Engineer: What is the target, and where on it does the binder sit?

Analyst: The target is a bacterial ferritin, from a family of proteins that store iron. The binder is a nanobody of 116 residues, and both chains are numbered sequentially from the first residue shown. The site is mostly helical. It offers aromatic residues (W109, Y117, W122), acidic ones (D106, E110, E126, E129), polar ones (H114, N118, Q121) and a basic loop residue, R112. Everything here is computed, not measured: a model predicts each complex and judges binding from the predicted interface.

Engineer: These are the two chains at the start.
Target, ferritin: MASEAMIKKLNSQLNKEFFSSNLYLQMCAWCSHNGLEGAAAFLKTHAAEEKMHMDKFFTFIDELGGLPIIGKLEAPGTEYKNISDMMDQILAHEKFITKSIHELADAAWEERDHAVYNFLQWFISEQHEEETLFRSLIDKLKLVGADNKQGLFLIDRELGQMAAAEAAAPAE
Starting nanobody: QVQLVESGGGLVQPGGRLRLSCAASGFSFSNFYAQWYRQSPGTERELVAAIAAIKSRTDYGDSVKGRFTISRDNAKTTVYLEMNSLKPEDTATYYCSANADRGQYWGRGTQVTVSS

Folding the sequences together gives this model.
Amino acid sequence: MASEAMIKKLNSQLNKEFFSSNLYLQMCAWCSHNGLEGAAAFLKTHAAEEKMHMDKFFTFIDELGGLPIIGKLEAPGTEYKNISDMMDQILAHEKFITKSIHELADAAWEERDHAVYNFLQWFISEQHEEETLFRSLIDKLKLVGADNKQGLFLIDRELGQMAAAEAAAPAE
Amino acid sequence: QVQLVESGGGLVQPGGRLRLSCAASGFSFSNFYAQWYRQSPGTERELVAAIAAIKSRTDYGDSVKGRFTISRDNAKTTVYLEMNSLKPEDTATYYCSANADRGQYWGRGTQVTVSS
């Protein structure tokens, strides 16, 4: 069974996933306020995905016989220079989450808690995909250039199309 | 599609040895955590050995530590279980498992029988 220390670490990660959901929802609001409706839809979809990540931790902690605990969540930032700045902040945040997941997996291994280590493999794969996605978007923004309004319109449209495709896909 | 195929099981005398192989296909070998489990009739499946996806760290069930060795050949996408000093209580169906692509996958198992 999972140790008290492991349950505490799982709860810490639960709250980081919850913060990620709030962060992407706040970014959705910023995008909409600034006329980037495609990006807003994309980030709203990602906010929902991060909530699902939090729900996975919540359910798993409960299954282990631990108490899922919603802790204090920091307010996400409300000011961004532009969409490129926002995407840079997203990738940095995802890298922080990836590191946190890897540290949690290392702790599970050290405790010989293979049930927890197994649970975390889903997130390790998910973080690889998340980092790849946002690196790709950042590369496209670099190709377009920050001052290319026509190019930014096309990227915003692409983000909206990605959001629509996600809504049509079967739940995983 | 992910597939895991075990081989190398069989009948062996006490004190003998066997090498089990688990050939994996359909996913990146650098991204999978692999395990060997075993199950005897009427018992729960128990962890025998595990090898981490990163750093190739290993862990073993207490009853097999020192006798069994798990290893991986990334070029062949294959996981091995070297079983030495086999005992009748090691008799079981041995299953390979791997975690990749947001799923846990299982082989069909290979029988190991340790009998005089």
């Amino acid at each position: 069974m999972a140790s008290e220390a492991m349950i505490k670490k799982l709860n810490s990660q639960l709250n980081k996933e919850f913060f990620s959901s709030n962060l992407y929802l706040q970014m959705c609001a910023w995008c909409s306020h600034n006329g980037l409706e495609g990006a807003a839809a994309f980030l709203k979809t990602h906010a929902a995905e991060e909530k699902m990540h939090m729900d996975k931790f919540f359910t798993f902690i409960d299954e282990l016989g631990g108490l899922p605990i919603i802790g204090k969540l920091e307010a996400p930032g409300t000011e961004y220079k532009n969409i490129s700045d926002m995407m840079d902040q997203i990738l940095a945040h995802e890298k922080f989450i990836t590191k946190s997941i890897h540290e949690l997996a290392d702790a599970a291994w050290e405790e010989r808690d293979h049930a927890v280590y197994n649970f975390l493999q889903w997130f390790i794969s998910e973080q690889h995909e998340e980092e790849t996605l946002f690196r790709s978007l950042i590369d496209k923004l670099k190709l377009v250039g920050a001052d290319n309004k026509q190019g930014l319109f096309l990227i915003d449209r692409e983000l909206g199309q990605m959001a629509a495709a996600e809504a049509a896909a079967p739940a995983e | 599609q992910v597939q895991l195929v075990e081989s190398g099981g069989g009948l062996v005398q006490p004190g003998g040895r066997l090498r089990l192989s688990c050939a994996a296909s359909g996913f990146s070998f650098s991204n999978f955590y692999a395990q060997w489990y075993r199950q005897s009739p009427g018992t729960e499946r128990e962890l025998v050995a595990a090898i981490a996806a990163i750093k190739s760290r290993t862990d073993y069930g207490d009853s097999v530590k020192g006798r069994f060795t798990i290893s991986r050949d990334n070029a062949k996408t294959t996981v091995y279980l070297e079983m030495n000093s086999l005992k009748p209580e090691d008799t079981a169906t041995y299953y390979c498992s791997a975690n990749a692509d947001r799923g846990q996958y299982w082989g069909r198992g290979t029988q190991v029988t340790v009998s005089s």

Analyst: In the starting model, binder Y33 lies against W109, Y117, N118 and Q121 and hydrogen-bonds to H114. Binder R57 pairs with D106, R102 with E126 and E129, and D59 and D62 with R112. Each candidate alters the best design so far, and its changes are kept only if computed binding improves.

Engineer: The first candidate makes two changes, Y to K at position 33 and D to G at position 101. Y33 has the contacts you just gave, and D101 only grazes target S125. What happens?

Analyst: Computed binding goes down sharply, and the start remains the best design so far. The model finds no dependable placement for this candidate, so there are no new contacts to read. Lysine has no aromatic ring to set against W109 and Y117, which may matter, but the pair can't be separated here.

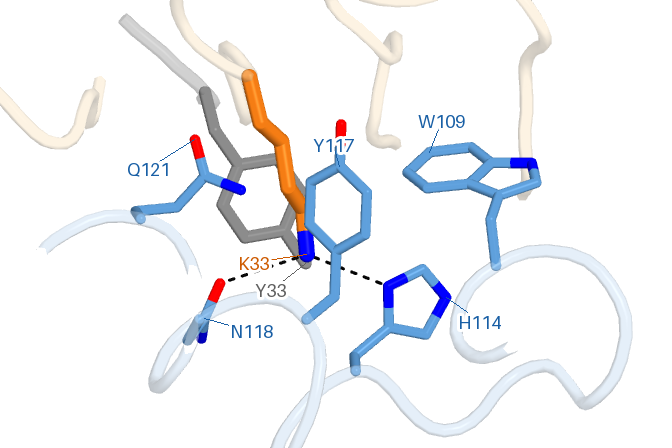
Close-up of Y to K at position 33, with the old side chain gray, the new one orange, and target residues W109, H114, Y117, N118 and Q121 blue. Only one of the repeated predictions is pictured each time, with dashes for its possible hydrogen bonds; a bond that most other predictions lack is treated as absent in the text.

Engineer: Next, Y to L at position 33 together with I to M at position 51. I51 has only a light touch on W109. Does a greasy side chain serve at 33?

Analyst: Computed binding goes down, so neither change is kept. Again the predicted pose is too uncertain to interpret. Leucine is hydrophobic but has neither tyrosine's ring nor its hydroxyl, a plausible cause, though I51M could share the blame.

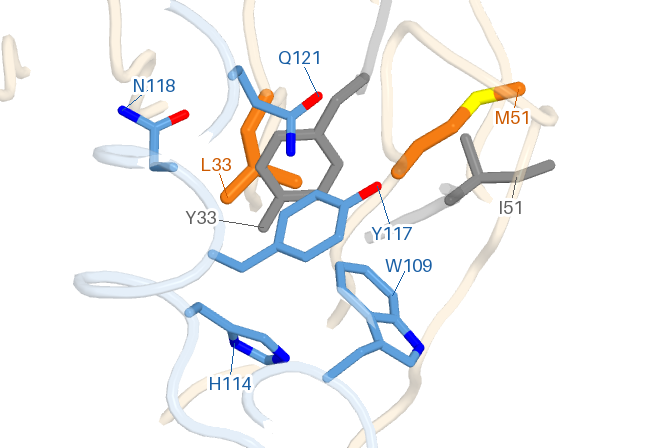
Close-up of Y to L at position 33 and I to M at position 51, with target residues W109, H114, Y117, N118 and Q121.

Engineer: Now a single change, A to E at position 52. The alanine sits against W109.

Analyst: Computed binding goes up, and E52 joins the best design so far. The glutamate keeps W109 and adds Y117, both by contact and by a hydrogen bond. The likely reason is that a longer, polar side chain can reach a partner that alanine can't.

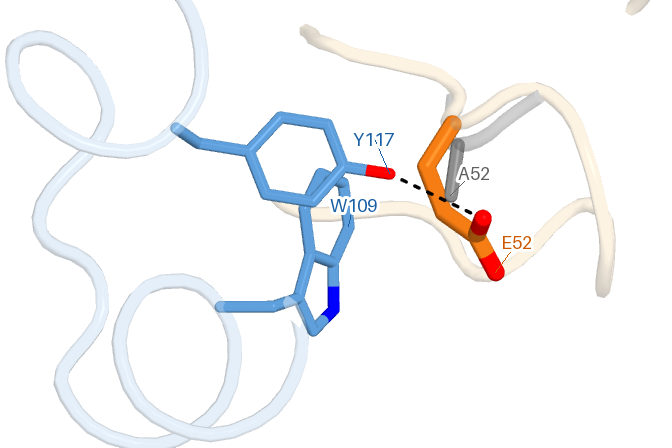
Close-up of A to E at position 52, with target residues W109 and Y117.

Engineer: With E52 in place, the next candidate pairs A to V at position 50 with I to H at position 54. A50 rests on W109, and I54 just brushes H102.

Analyst: Computed binding stays level, and the pair is dropped. V50 touches H114 as well as W109, while H54 finds no lasting partner. E52 also ends up near D106, where two negative charges would repel, which may offset the extra contact.

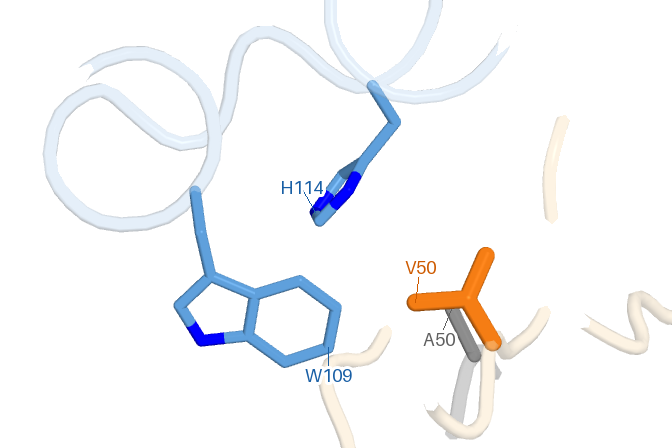
Close-up of A to V at position 50, with target residues W109 and H114.

Engineer: What about a larger step at the same place, A to L at position 50 alone? The alanine still sits on W109.

Analyst: Computed binding goes down, so A50 stays. L50 reaches both W109 and H114, but its neighbors pay: Y33 loses its hydrogen bond to H114, Q35 loses one to N118, and L47 comes away from H114. Leucine is probably too bulky for this spot.

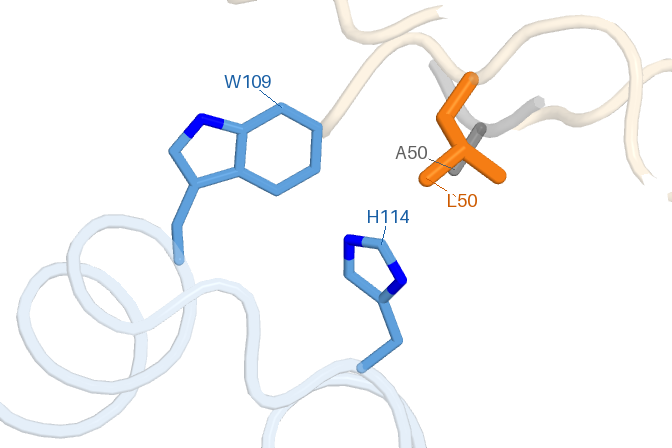
Close-up of A to L at position 50, with target residues W109 and H114.

Engineer: Then N to R at position 99. The asparagine lies against Q121 on the target.

Analyst: This one takes computed binding down, and N99 is retained. Yet R99 touches both N118 and Q121 and hydrogen-bonds to the backbone of N118. Q104 gains a hydrogen bond to N118 as Q35 loses its own. Those contacts don't account for the drop.

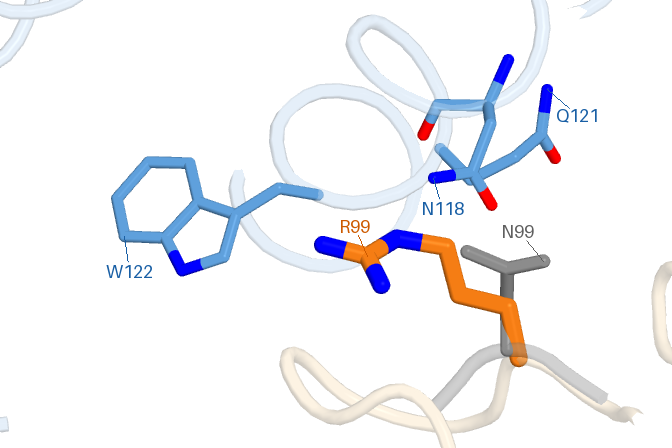
Close-up of N to R at position 99, with target residues N118, Q121 and W122.

Engineer: D to G at position 101 returns, this time by itself. The aspartate has only that slight contact with S125.

Analyst: Computed binding goes up, and G101 is carried forward. The glycine lightly meets Q121, W122 and S125. Nearby, N99 gains a hydrogen bond to the backbone of N118 and Q104 settles against N118, though Q35 loses its bond there. A residue with no side chain may simply fit better here. The result also shifts suspicion for the first candidate's failure toward Y33K.

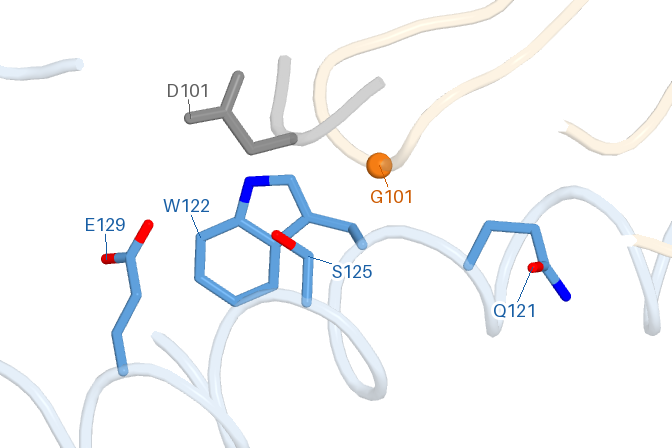
Close-up of D to G at position 101, with target residues Q121, W122, S125 and E129.

Engineer: The best design so far now has E52 and G101. Try A to P at position 53, where the alanine makes faint contact with Y117 and Q121.

Analyst: Computed binding is unchanged, and A53 stays. P53 makes the same faint contacts with the same two residues, so there is little reason to expect a difference.

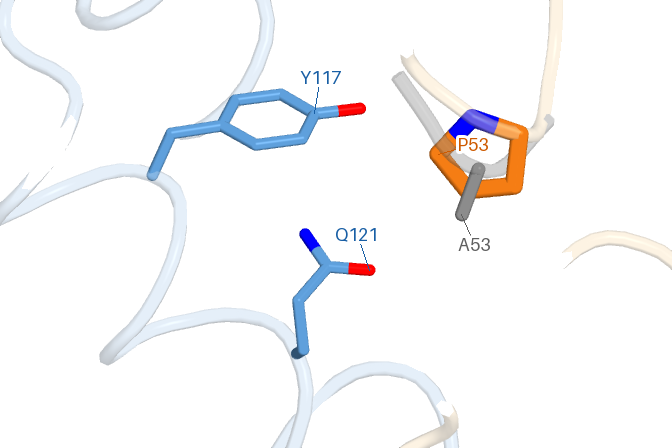
Close-up of A to P at position 53, with target residues Y117 and Q121.

Engineer: And I to P at position 54? In this design the isoleucine rests against I124.

Analyst: No real movement in computed binding, so I54 is kept. P54 gives up I124 for a slight touch on Y117. The isoleucine's contact was probably not contributing much.

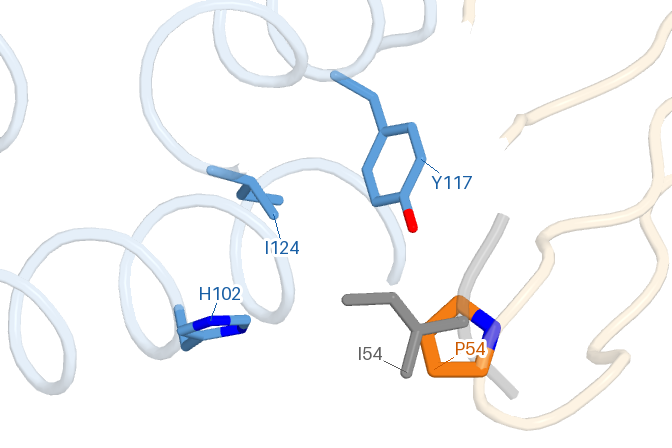
Close-up of I to P at position 54, with target residues H102, Y117 and I124.

Engineer: The next candidate changes Y to S at position 33 and R to K at position 57. Y33 keeps its full set of contacts, and R57 now pairs with D106 and E110 while lying on W109.

Analyst: Computed binding goes down by a wide margin, and both originals stay. No reliable pose emerges. Lysine preserves the positive charge, whereas serine removes the whole aromatic ring, so the loss at 33 is the likelier cause, though the pair doesn't prove it.

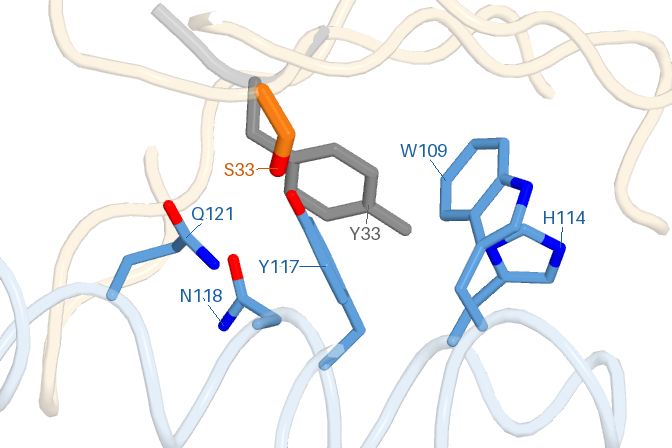
Close-up of Y to S at position 33, laid onto the earlier design's pose, with target residues W109, H114, Y117, N118 and Q121.

Engineer: Now F to S at position 29 with I to W at position 54. F29 merely skims S125, and I54 is on I124.

Analyst: Computed binding goes up, and both changes are kept. S29 has no steady contact, while W54 lies against H102 and D106. R57 loses its pairing with E110 but holds D106. The broad tryptophan surface may be what helps, but the two changes were never tested apart.

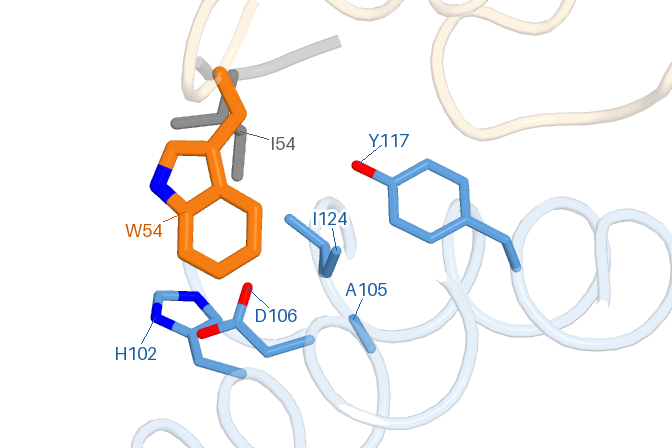
Close-up of I to W at position 54, with target residues H102, A105, D106, Y117 and I124.

Engineer: With S29 and W54 included, consider R to W at position 57. The arginine pairs with D106 and covers W109.

Analyst: Computed binding goes down, and R57 remains. W57 still covers W109, but the salt bridge to D106 is gone, and W54 loses both H102 and D106. An uncharged side chain can't replace arginine's attraction to an acidic residue.

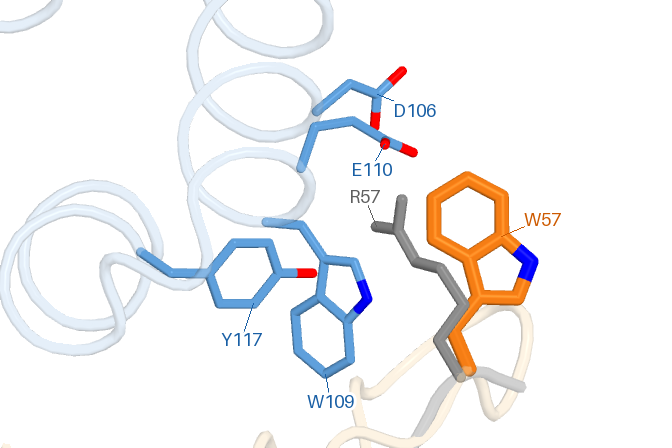
Close-up of R to W at position 57, with target residues D106, W109, E110 and Y117.

Engineer: Another pair: E to A at position 52, and R to K at position 102. E52 contacts W109 and Y117 and hydrogen-bonds to Y117. R102 lies on W122 and pairs with E126 and E129.

Analyst: Computed binding holds steady, so the existing residues stay. A52 keeps only W109, and K102 keeps only the pairing with E129. The backbone of A53 gains a hydrogen bond to Y117, which may partly compensate. W54 also loses D106.

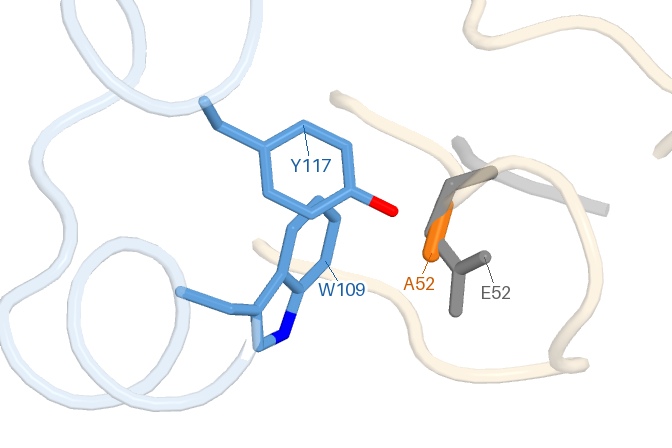
Close-up of E to A at position 52, with target residues W109 and Y117.

Engineer: S to T at position 28 comes next. The serine has no steady contact with the target.

Analyst: Computed binding stays where it was, and S28 is kept. T28 finds no steady contact either, and the two side chains are similar in size and polarity.

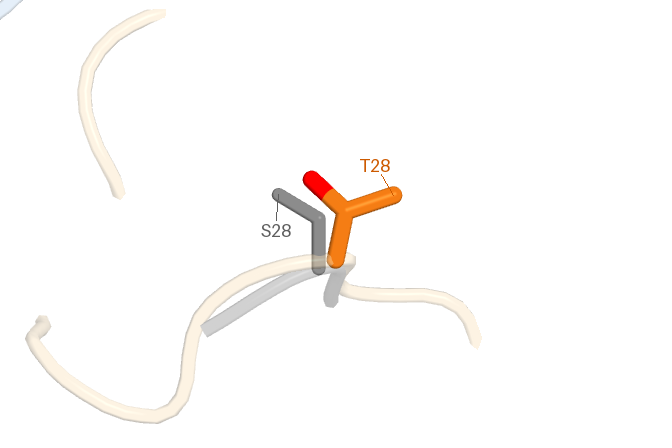
Close-up of S to T at position 28, where no target residue is close enough to be drawn.

Engineer: Then Y to R at position 33 with R to H at position 57, against the same contacts as before: the broad patch under Y33, and D106 and W109 for R57.

Analyst: Computed binding goes down heavily, and neither change survives. The model can't place the candidate with confidence. Arginine at 33 lacks the aromatic ring, a likely part of the problem, but the histidine may add to it.

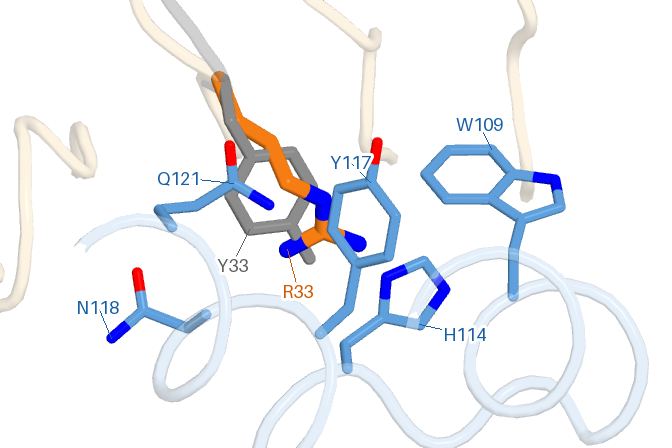
Close-up of Y to R at position 33, laid onto the earlier design's pose, with target residues W109, H114, Y117, N118 and Q121.

Engineer: What if W to F at position 54 is joined by R to W at position 57? W54 sits on H102 and D106, and R57 is as before.

Analyst: A large drop in computed binding, so both stay as they were. The pose is again unreliable. R57W alone already lowered the prediction, and losing the arginine's charge probably hurts here too. How much F54 adds is unclear.

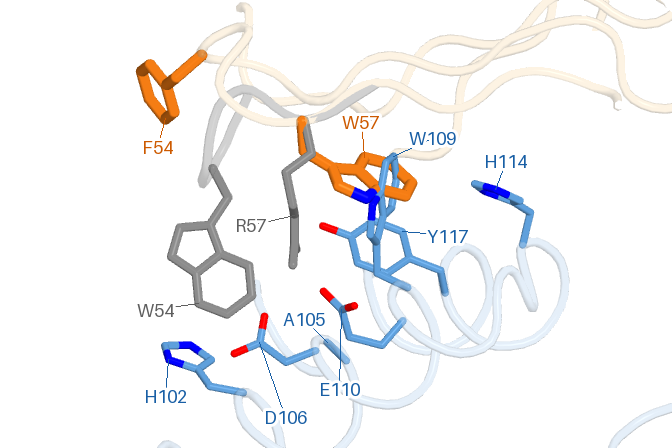
Close-up of W to F at position 54 and R to W at position 57, laid onto the earlier design's pose, with target residues H102, A105, D106, W109, E110, H114 and Y117.

Engineer: And G to S at position 101, where the glycine lightly meets Q121, W122 and S125?

Analyst: Computed binding goes down a great deal, and G101 stays. S101 still grazes W122 and S125, and R57 regains E110. But W54 loses H102, N99 loses its bond to the N118 backbone, and Q104 leaves N118. Even a small side chain seems unwelcome, though the size of the fall is more than these contacts explain.

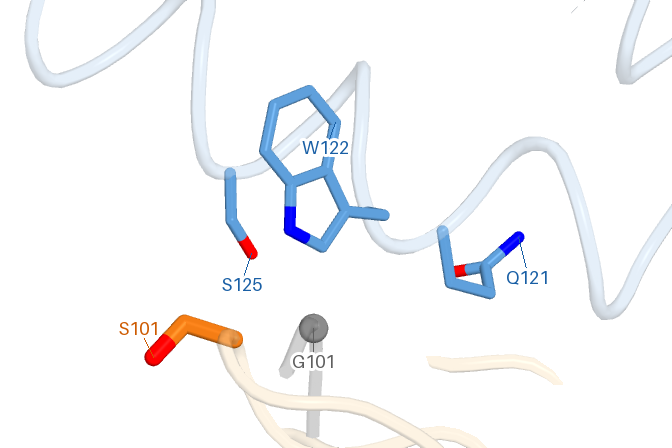
Close-up of G to S at position 101, with target residues Q121, W122 and S125.

Engineer: Which design ends up on top?

Analyst: The one with four changes from the start: F29S, A52E, I54W and D101G. Its computed binding is far better than the starting design's, and the model is confident in its pose. Whether it binds in reality is unknown.
Final nanobody: QVQLVESGGGLVQPGGRLRLSCAASGFSSSNFYAQWYRQSPGTERELVAAIEAWKSRTDYGDSVKGRFTISRDNAKTTVYLEMNSLKPEDTATYYCSANAGRGQYWGRGTQVTVSS

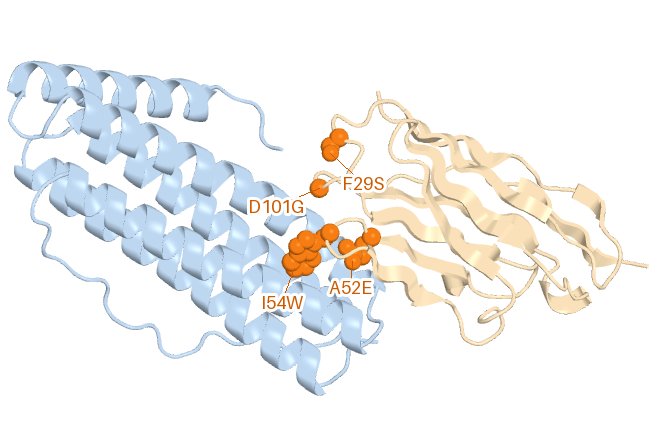
The whole final complex, target pale blue and binder pale orange, with the side chains that differ from the start as orange spheres.

Engineer: So what does this target want from a binder?

Analyst: The predictions favor an aromatic residue with a hydroxyl at 33, facing W109, H114, Y117, N118 and Q121. K, L, S and R all did worse there, though always alongside a second change. At 57 they favor arginine, for D106 and W109: tryptophan alone did worse, while lysine and histidine were tried only with Y33 altered.

Position 50 should stay small, since leucine cost binding and valine, in a pair, gained nothing. Position 101 favors glycine over both aspartate and serine. N99 is preferred to arginine, for reasons the contacts leave open.

At 52, glutamate helped on arrival, yet reverting it together with R102K changed nothing, so it looks useful rather than essential. At 102, a positive charge suits E126 and E129, and lysine may do. Tryptophan at 54 is favored with some doubt, because it came with F29S. D59 and D62 match R112 by charge but were never varied.

What to avoid, then, is losing the ring at 33 or the positive charge at 57, adding bulk at 50, and putting any side chain at 101.